# A Nanobody Against the Regulator GrlR: A Case Study in Molecular Recognition

The target was GrlR, a negative regulator of the type III secretion system (T3SS), from unclassified Candidatus Kentron. The chain used may be only one domain of the protein.

Target sequence: MSNILNGLWTVAFETTMDRYGRGVVVIDNDRVLGGDAGYYYSGTCHITENKLDIDLMIIRYSPNDISVFGNLDHFQLKINGQFDEREFTAIGNIPDIPEISDMGIIIRGTKKEDLA

The binder was a nanobody, a single antibody domain that recognizes its target mainly through three loops, CDR1, CDR2 and CDR3. Residues are numbered sequentially along each chain.

Starting binder sequence: DVQLVESGGGSVQAGGSLRLSCAASGKTDSIWSMGWFRQAPGKEREGVAAGFTNNGLTYYADSVKGRFTVSLDNAENTVYLQMNSLKPEDTALYYCAAAVDLSPKLLIPSAYDYWGQGTQVTVSS

The two are predicted to dock like this:
Amino acid sequence: MSNILNGLWTVAFETTMDRYGRGVVVIDNDRVLGGDAGYYYSGTCHITENKLDIDLMIIRYSPNDISVFGNLDHFQLKINGQFDEREFTAIGNIPDIPEISDMGIIIRGTKKEDLA
Amino acid sequence: DVQLVESGGGSVQAGGSLRLSCAASGKTDSIWSMGWFRQAPGKEREGVAAGFTNNGLTYYADSVKGRFTVSLDNAENTVYLQMNSLKPEDTALYYCAAAVDLSPKLLIPSAYDYWGQGTQVTVSS
């Protein structure tokens, strides 16, 4: 029922190409909603012990912005990681686009607010 | 502290196959990724294949893609490298490596914290 990760989070993304991005998400039980300057995120969150699994659809809403992952209109981002108190560290994967499957994606999150 | 022990190296003729194993012991629950590297005489150590222990995603150097397969057995804390269609240029000392810090650069040696002693693979023409 209650998700210990519920809250407002800042997230940072790192890739093998030394590209960095930042965003904001809200985790509300099994839902994850958020965005950055060019893309919004919508998806689900699942917890097993200290592990988290997040499935996001990442969708461009700003016509000329480019993701840290490339010039994509939309894509799925699968996130698998661990959390401890108010932080998480995770690995990202973009299964829709196998030609970039050798791109390592690291995601770090920090909780800034509990849900009211 | 993580200790890595490789096995399975040897000599084989071109076109043959070998399977390398690497058993990890110690604080293995801290490992984020494991991989295989190789170093031929006079060359720099290069990444061959690696994967994340958390989600099982694997990555390969272009020179081995389609011929080599890395797999991880988390229950046994073991990583394997199945090497098929071996070529003389695959001759090298093969190292197992493990990282306890998460990095997107899985085929880069500096991303890895623990290393095995290496196992020799020799491919004759």
């Amino acid at each position: 029922m209650s998700n210990i990760l519920n809250g407002l989070w800042t997230v940072a993304f790192e890739t093998t190409m030394d590209r960095y991005g930042r965003g904001v998400v809200v985790i509300d039980n099994d839902r994850v909603l958020g965005g950055d300057a060019g893309y919004y995120y919508s998806g689900t969150c699942h917890i097993t012990e200290n592990k988290l699994d997040i499935d996001l659809m990442i969708i461009r809403y700003s016509p000329n912005d480019i993701s840290v992952f490339g010039n994509l209109d939309h894509f799925q981002l699968k996130i698998n990681g661990q959390f401890d108190e108010r932080e998480f560290t995770a690995i990202g994967n973009i299964p829709d686009i196998p030609e970039i499957s050798d791109m390592g994606i690291i995601i770090r999150g920090t909780k800034k607010e509990d849900l009211a | 502290d993580v200790q890595l022990v490789e096995s399975g190296g040897g000599s084989v003729q071109a076109g043959g196959s070998l399977r390398l194993s690497c058993a990890a012991s110690g604080k293995t629950d801290s490992i984020w990724s494991m991989g295989w590297f190789r170093q031929a005489p006079g060359k720099e150590r290069e990444g061959v294949a690696a994967g994340f222990t958390n989600n099982g995603l694997t990555y390969y150097a272009d020179s081995v893609k389609g011929r080599f397969t890395v797999s991880l057995d988390n229950a046994e804390n073991t990583v394997y490298l199945q090497m098929n269609s071996l070529k003389p240029e695959d001759t090298a000392l093969y190292y197992c490596a493990a990282a306890v810090d998460l990095s997107p650069k899985l085929l880069i040696p500096s991303a890895y914290d623990y290393w095995g002693q290496g196992t020799q693979v020799t491919v004759s023409s």

The structures and outcomes below are all computed; they are plausible predictions from a structural model, and none has been verified by experiment. The starting design sat uncertainly: the model could not place it on GrlR dependably, so none of its contacts could be trusted. It served as the first parent sequence. Each variant was compared with the parent of the moment and replaced it only if it ranked better.

## F52D, Y59M and S103E

This variant changed two CDR2 residues and one in CDR3. F52D exchanged an aromatic ring for a negative charge, Y59M an aromatic for a flexible nonpolar chain, and S103E a small polar residue for an acidic one. What the old residues touched was unknown. The variant ranked worse than the parent sequence, which was kept. It too lacked a reliable placement, so the contacts offer no explanation.

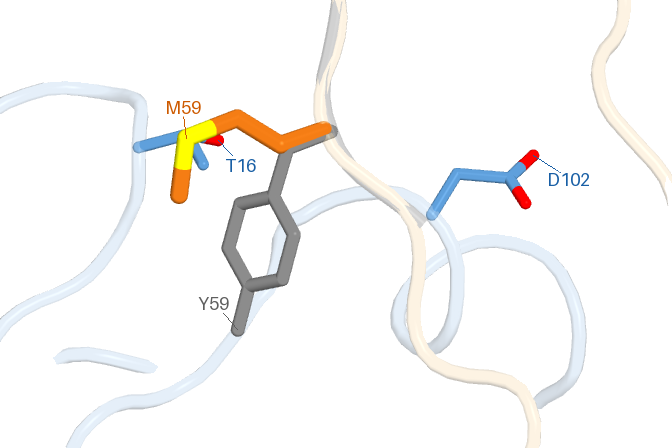
Close-up of Y59M, with the old side chain in gray, the new one in orange and target residues T16 and D102 in blue. Each close-up shows one of several predicted models, with close polar atoms joined by dashes; the text counts only contacts that most of the models share.

## W32N, N54T and Y59P

Here W32N removed a large aromatic from CDR1, while N54T and Y59P altered CDR2, the latter replacing a tyrosine with a rigid proline. The parent's contacts at these positions were still undefined. The variant is expected to be a weaker binder, and the parent stayed in place. With no dependable pose before or after, the cause remains open.

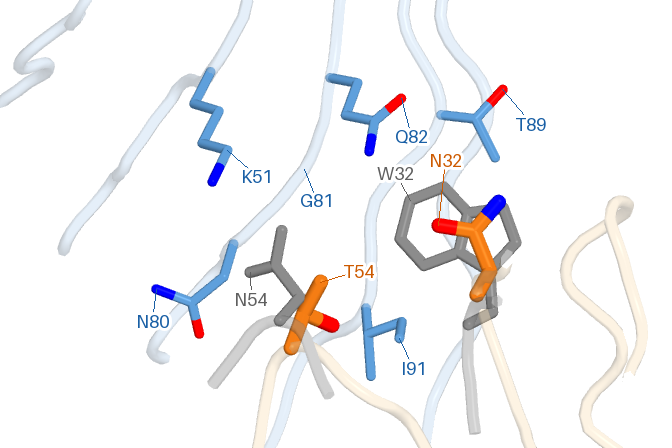
Close-up of W32N and N54T, with target residues K51, N80, G81, Q82, T89 and I91.

## N54Y, Y59K and P104Y

This variant put a bulky aromatic at position 54 of CDR2, a positive charge at position 59, and a tyrosine in place of P104 in CDR3. Again, no trustworthy contacts were known for the old residues. Computed binding went down, and the parent sequence was retained. The new side chains gained no well-defined position either, so the three mutations cannot be told apart.

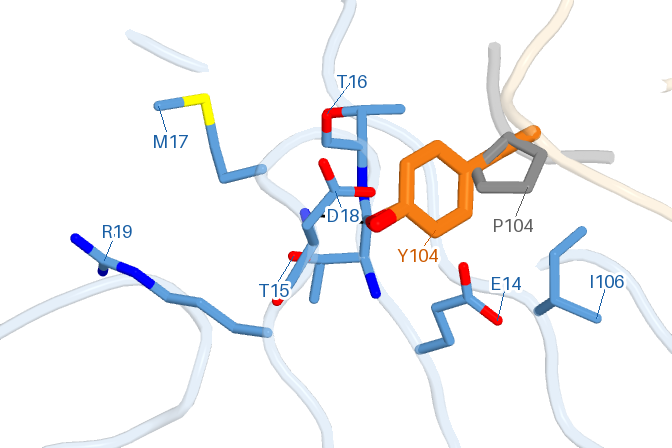
Close-up of P104Y, with target residues E14, T15, T16, M17, D18, R19 and I106.

## P104H

A single mutation in CDR3 replaced P104 with histidine, which is larger, more polar and aromatic. The parent's proline had no assigned contact. The variant scored below the parent, which was not replaced. Because the mutation stood alone, the loss belongs to it, but without a settled pose the model does not show why.

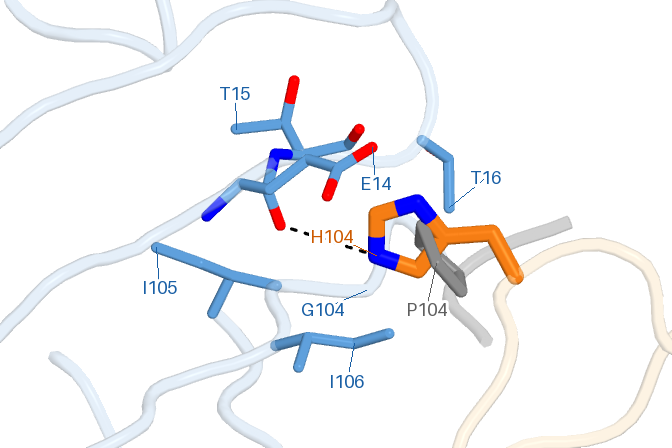
Close-up of P104H, with target residues E14, T15, T16, G104, I105 and I106.

## N55I

Another single mutation replaced N55 in CDR2, a polar residue without known contacts, with the nonpolar, branched isoleucine. This variant is predicted to bind far more tightly, and it became the new parent sequence. I55 now packed against the target's I91. Nonpolar contact between the two isoleucines probably contributed to the gain in this setting.

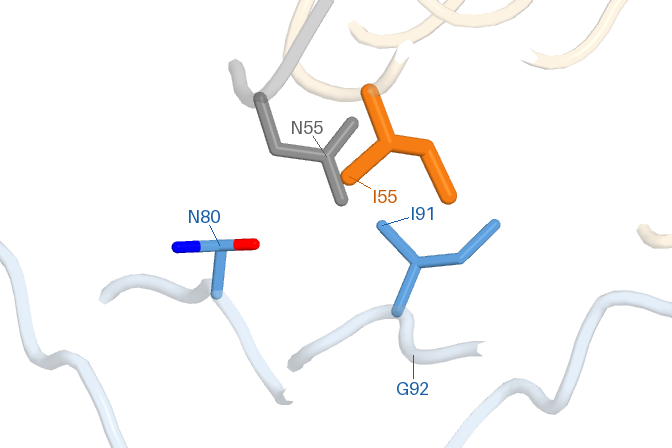
Close-up of N55I, with target residues N80, I91 and G92.

## F52W

With a usable pose in hand, the parent's F52 could be seen lying against T16 and I91 of the target. F52W enlarged that aromatic surface. On its own, the mutation ranked worse, and F52 was kept. Yet W52 held both contacts and added the target's G104, while the binder's W32 gained contact with I91. The contacts therefore do not explain the drop.

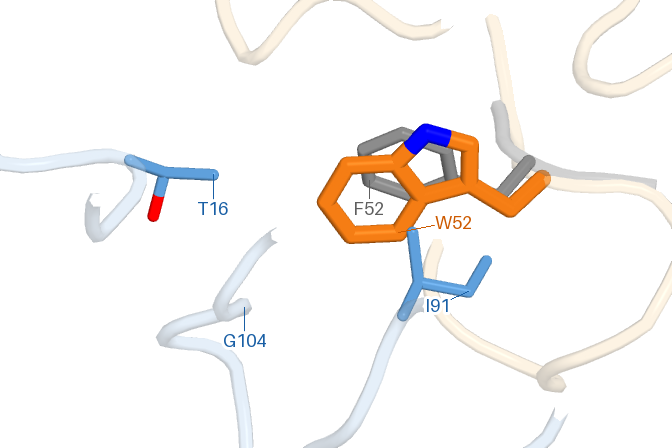
Close-up of F52W, with target residues T16, I91 and G104.

## L57F, Y59M and P104H

In the parent, L57 packed on the target's N93 and D102, the Y59 side chain hydrogen-bonded to the backbone of D102, and P104 lay against E14, T16 and I106. The variant introduced L57F, Y59M and P104H together. It is expected to be a much weaker binder, and the parent was unchanged. None of the three new residues had a dependable contact. Methionine's side chain cannot hydrogen-bond as tyrosine's does, which may have mattered, but the losses cannot be apportioned.

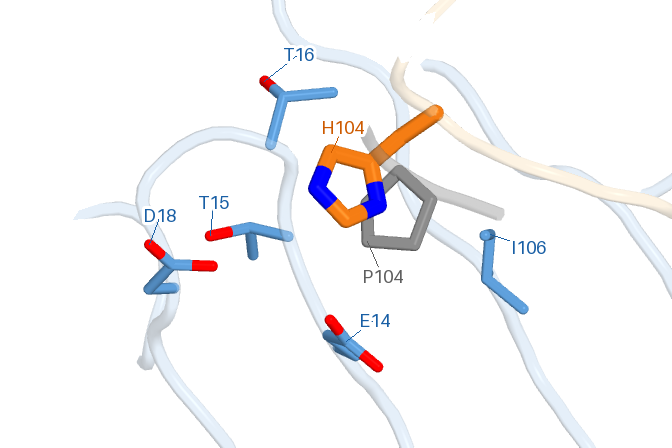
Close-up of P104H, with target residues E14, T15, T16, D18 and I106.

## D29E, L57F and Y59I

D29 in CDR1 made only a marginal contact with the target's Q82; L57 and Y59 held the contacts just described. The variant combined D29E, L57F and Y59I. Its predicted binding was essentially level with the parent's, so the parent was not replaced. E29 lost its slight contact, and I59 packed on D102 without the hydrogen bond. F57 shifted to D102, M103 and G104, while W32 reached I91 and F52 reached I106. These added nonpolar contacts may have offset what was lost.

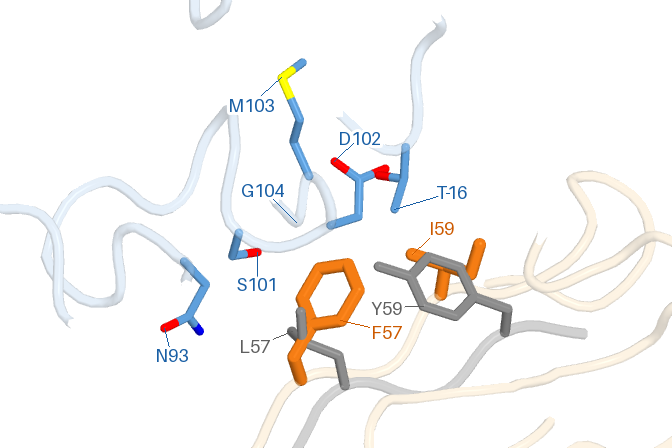
Close-up of L57F and Y59I, with target residues T16, N93, S101, D102, M103 and G104.

## W32H, L57H and Y59Q

W32 packed on the target's Q82 and T89, L57 on N93 and D102, and Y59 hydrogen-bonded to the backbone of D102. W32H, L57H and Y59Q made all three positions more polar. The variant scored far below the parent sequence, which was kept, and its placement was no longer reliable. Giving up nonpolar surface at positions 32 and 57 is a likely contributor, though no single mutation can be blamed.

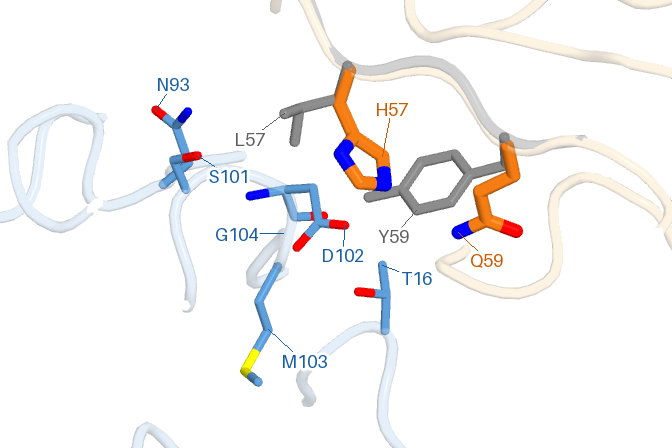
Close-up of L57H and Y59Q, with the variant laid onto the earlier design's pose and target residues T16, N93, S101, D102, M103 and G104.

## F52W, N54G and P104K

F52 touched the target's T16 and I91, N54's side chain hydrogen-bonded to the backbone of N80, and P104 packed on E14, T16 and I106. This variant brought in F52W, N54G and P104K. It ranked better and became the parent sequence.

W52 now covered T16, I91, G104, I105 and I106, and G54 only grazed N80 and I91. K104 packed on E14 and T16 and formed salt bridges with E14 and D18. W32 gained I91, and Y59 gained a hydrogen bond to T16. In exchange, L102 lost its packing on T89 and its backbone hydrogen bond to R108, and K105 lost a salt bridge with D18. Lysine's positive charge suits the two acidic residues and may have helped. F52W had ranked worse alone, so the tryptophan by itself does not account for the gain.

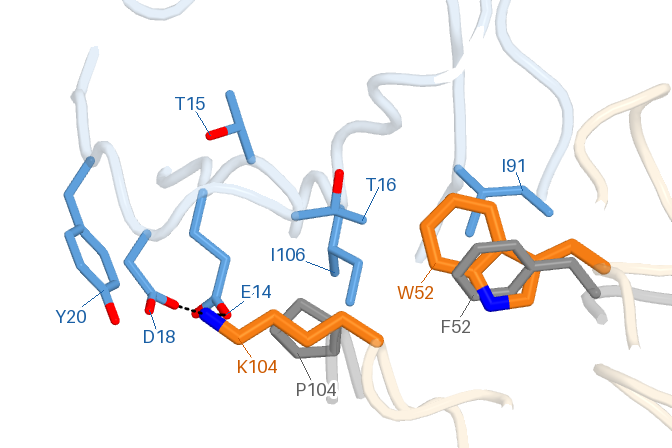
Close-up of F52W and P104K, with target residues E14, T15, T16, D18, Y20, I91 and I106.

## D29F, W52Y and I55N

In the new parent, the backbone of D29 hydrogen-bonded to the target's K51 and Q82, W52 covered its five residues, and I55 packed on I91, G92 and N93. The variant carried D29F, W52Y and I55N. Computed binding went down sharply, and the parent remained. F29 only brushed K51 and Q82, while Y52 and N55 each packed on I91 alone. W32 lost I91, and Y59 lost both its hydrogen bond to T16 and its packing on D102; L102 gained T89. Tyrosine's smaller ring system probably covered less of the target than tryptophan's, but the three mutations were not separated.

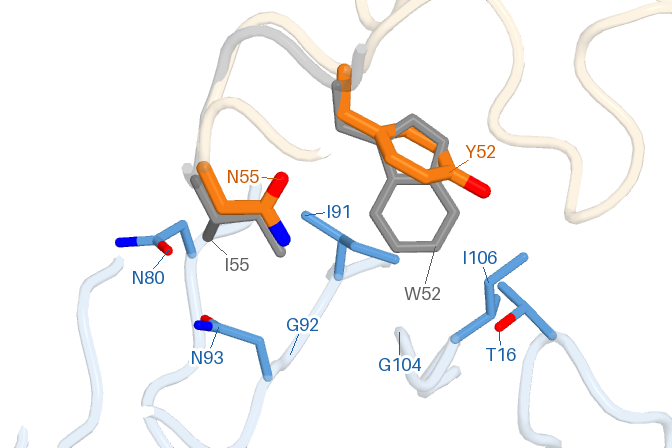
Close-up of W52Y and I55N, with target residues T16, N80, I91, G92, N93, G104 and I106.

## G54R, Y59E and L102I

G54 made faint contact with the target's N80 and I91. Y59 hydrogen-bonded to T16 and to the backbone of D102, and also packed on D102. L102 in CDR3 packed on I91 and I106. G54R, Y59E and L102I changed all three. The variant ranked much worse, leaving the parent in place, and its pose was not dependable. A negative charge at position 59, near the target's D102, may have been unfavorable, but its share cannot be isolated.

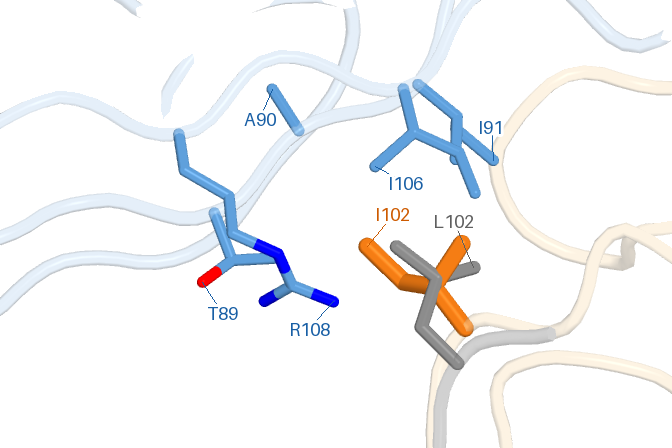
Close-up of L102I, with the variant laid onto the earlier design's pose and target residues T89, A90, I91, I106 and R108.

## W52H, L102T and K104R

This variant altered W52, with its broad contact across T16, I91, G104, I105 and I106; L102, which packed on I91 and I106; and K104, which packed on E14 and T16 and bridged E14 and D18. The mutations were W52H, L102T and K104R. It is predicted to bind far more weakly, and the parent was retained. No reliable contacts remained at the three positions. Since arginine keeps the positive charge, the lost nonpolar surface at 52 and 102 is a plausible cause, though not a proven one.

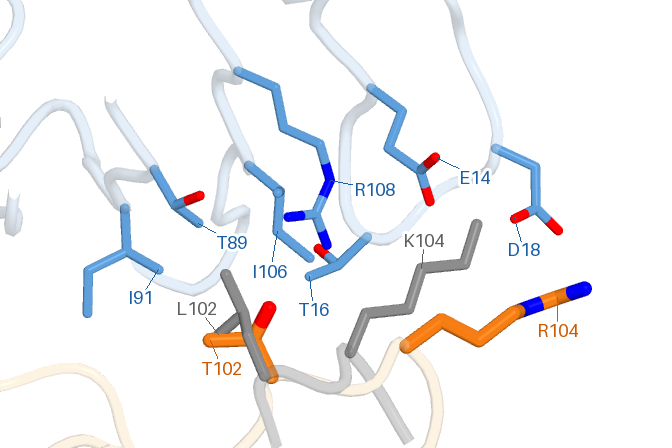
Close-up of L102T and K104R, with the variant laid onto the earlier design's pose and target residues E14, T16, D18, T89, I91, I106 and R108.

## G54S

G54S tested a modest increase in size and polarity at a CDR2 position that only grazed the target's N80 and I91. The variant ranked worse than the parent, which was kept. S54 made the same faint contacts, and L102 even gained packing on T89. The loss belongs to this one mutation, but the contacts do not reveal its cause.

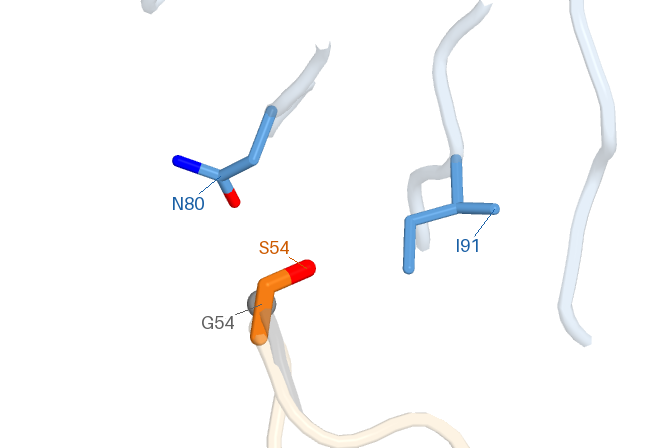
Close-up of G54S, with target residues N80 and I91.

## W52S, G54H and Y59A

Three CDR2 residues changed together: W52, with its five target contacts; G54, with its faint ones; and Y59, which hydrogen-bonded to T16 and the backbone of D102 and packed on D102. W52S and Y59A removed large side chains, while G54H added one. The variant scored far below the parent sequence, which stood, and no confident placement survived. Loss of the aromatic surface at position 52 probably contributed, with the other two changes confounding the result.

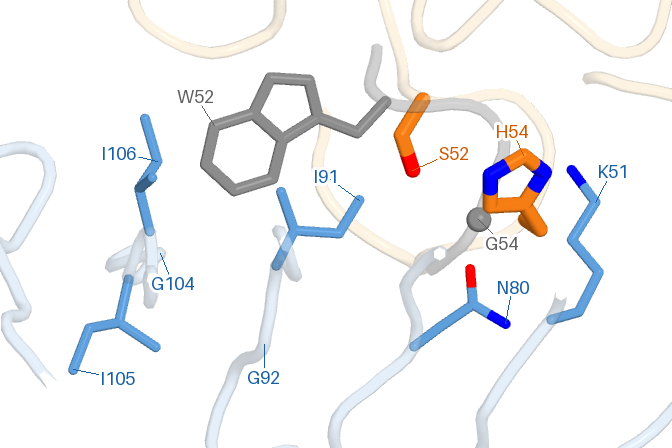
Close-up of W52S and G54H, with the variant laid onto the earlier design's pose and target residues K51, N80, I91, G92, G104, I105 and I106.

## W52F, I55P and L57F

W52 spanned T16, I91, G104, I105 and I106 of the target, I55 packed on I91, G92 and N93, and L57 on D102. The variant combined W52F, I55P and L57F, restoring the starting residue at position 52. It is expected to be a much weaker binder, so the parent was not replaced. None of the altered residues kept a trustworthy contact. Phenylalanine is smaller than tryptophan and may have covered too little, but the proline and the second phenylalanine are equally open to suspicion.

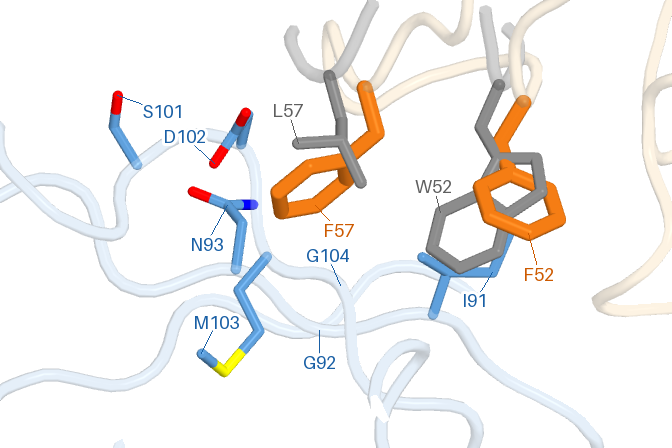
Close-up of W52F and L57F, with target residues I91, G92, N93, S101, D102, M103 and G104.

## I55N, T58V and Y59Q

I55 packed on the target's I91, G92 and N93; T58 had no steady contact; Y59 hydrogen-bonded to T16 and to the backbone of D102, which it also packed on. The variant carried I55N, which restored the starting asparagine, along with T58V and Y59Q. It is predicted to bind more tightly, and it became the parent sequence. N55 kept I91 and N93, V58 lightly touched D102, and Q59 preserved both hydrogen bonds while losing the packing. Glutamine's polar side chain suits that bonding role, but the contacts do not fully explain the improvement or show which mutation produced it.

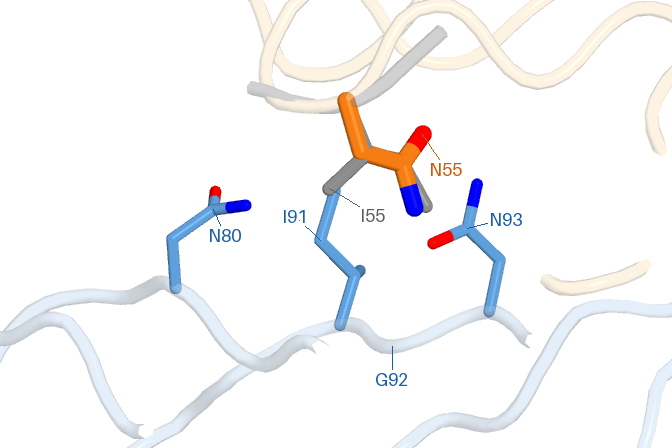
Close-up of I55N, with target residues N80, I91, G92 and N93.

## L57T, L102A and S103P

L57 packed on the target's D102 and M103, L102 on I91 and I106, and S103 made slight contact with I106. L57T, L102A and S103P replaced them. Computed binding fell steeply, and the parent was kept. No dependable contacts remained at these sites. Threonine and alanine offer less nonpolar surface than leucine, a probable factor, although the proline changed at the same time.

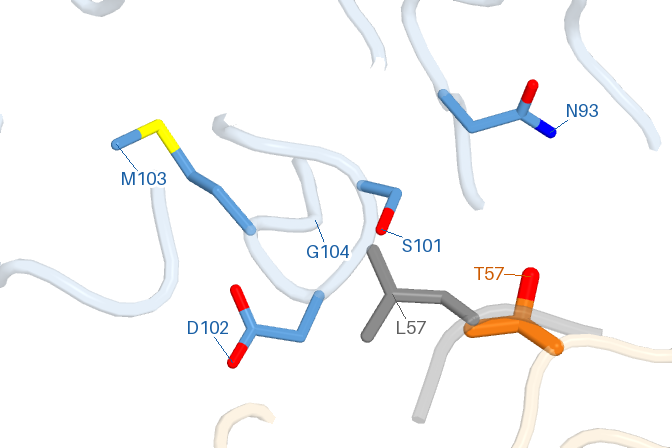
Close-up of L57T, with target residues N93, S101, D102, M103 and G104.

## The best design

The best design overall was the variant that introduced I55N, T58V and Y59Q. Relative to the starting sequence it carried F52W, N54G, T58V, Y59Q and P104K, with asparagine back at position 55. It ranked far better than the start, and its predicted interface was moderately confident.

Final binder sequence: DVQLVESGGGSVQAGGSLRLSCAASGKTDSIWSMGWFRQAPGKEREGVAAGWTGNGLVQYADSVKGRFTVSLDNAENTVYLQMNSLKPEDTALYYCAAAVDLSKKLLIPSAYDYWGQGTQVTVSS

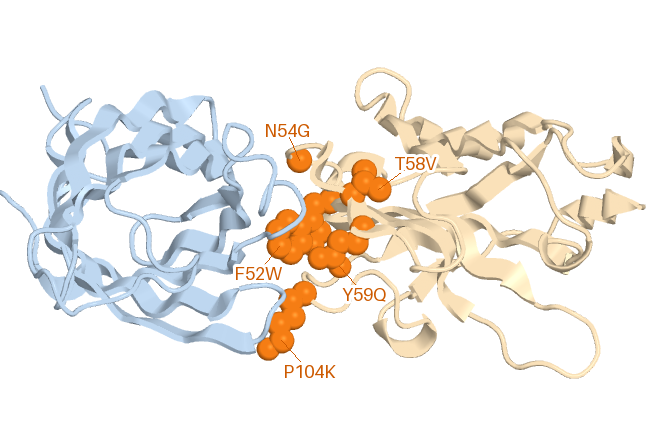
The whole final complex, with the target in pale blue, the binder in pale orange and the side chains that differ from the start as orange spheres.

## What this target wants from a binder

The predictions favor a broad nonpolar contact centered on the target's I91 and I106. W52 carried much of it, supported by W32 and L102. Once W52 was in place, tyrosine, histidine, serine and phenylalanine there all accompanied large losses, though always with other mutations. The value of W52 also depended on its surroundings, since F52W alone had ranked worse. Polar replacements for W32, and isoleucine, threonine or alanine for L102, likewise appeared only in weaker-ranked combinations.

Beside this patch, the target's E14 and D18 favor a positive charge, supplied by K104, which also hydrogen-bonded to Y20 in the final model. Histidine at 104 ranked worse when tested alone in the starting sequence. Arginine's failure came in a combination and leaves that residue unresolved.

Around D102, a leucine at 57 and a side chain able to hydrogen-bond at 59 fit the best model. Histidine or threonine at 57 is best avoided, while phenylalanine gave mixed results. Q59 appeared in both a much weaker and a stronger variant, so its merit depends on context; glutamate there, near D102, looks risky.

Position 54 favored glycine, and even serine ranked worse. Position 55 was conditional: isoleucine gave a large gain early, yet asparagine belonged to the best design. The safest course, on these predictions, is to keep the nonpolar center and the lysine, and to test changes around them one at a time.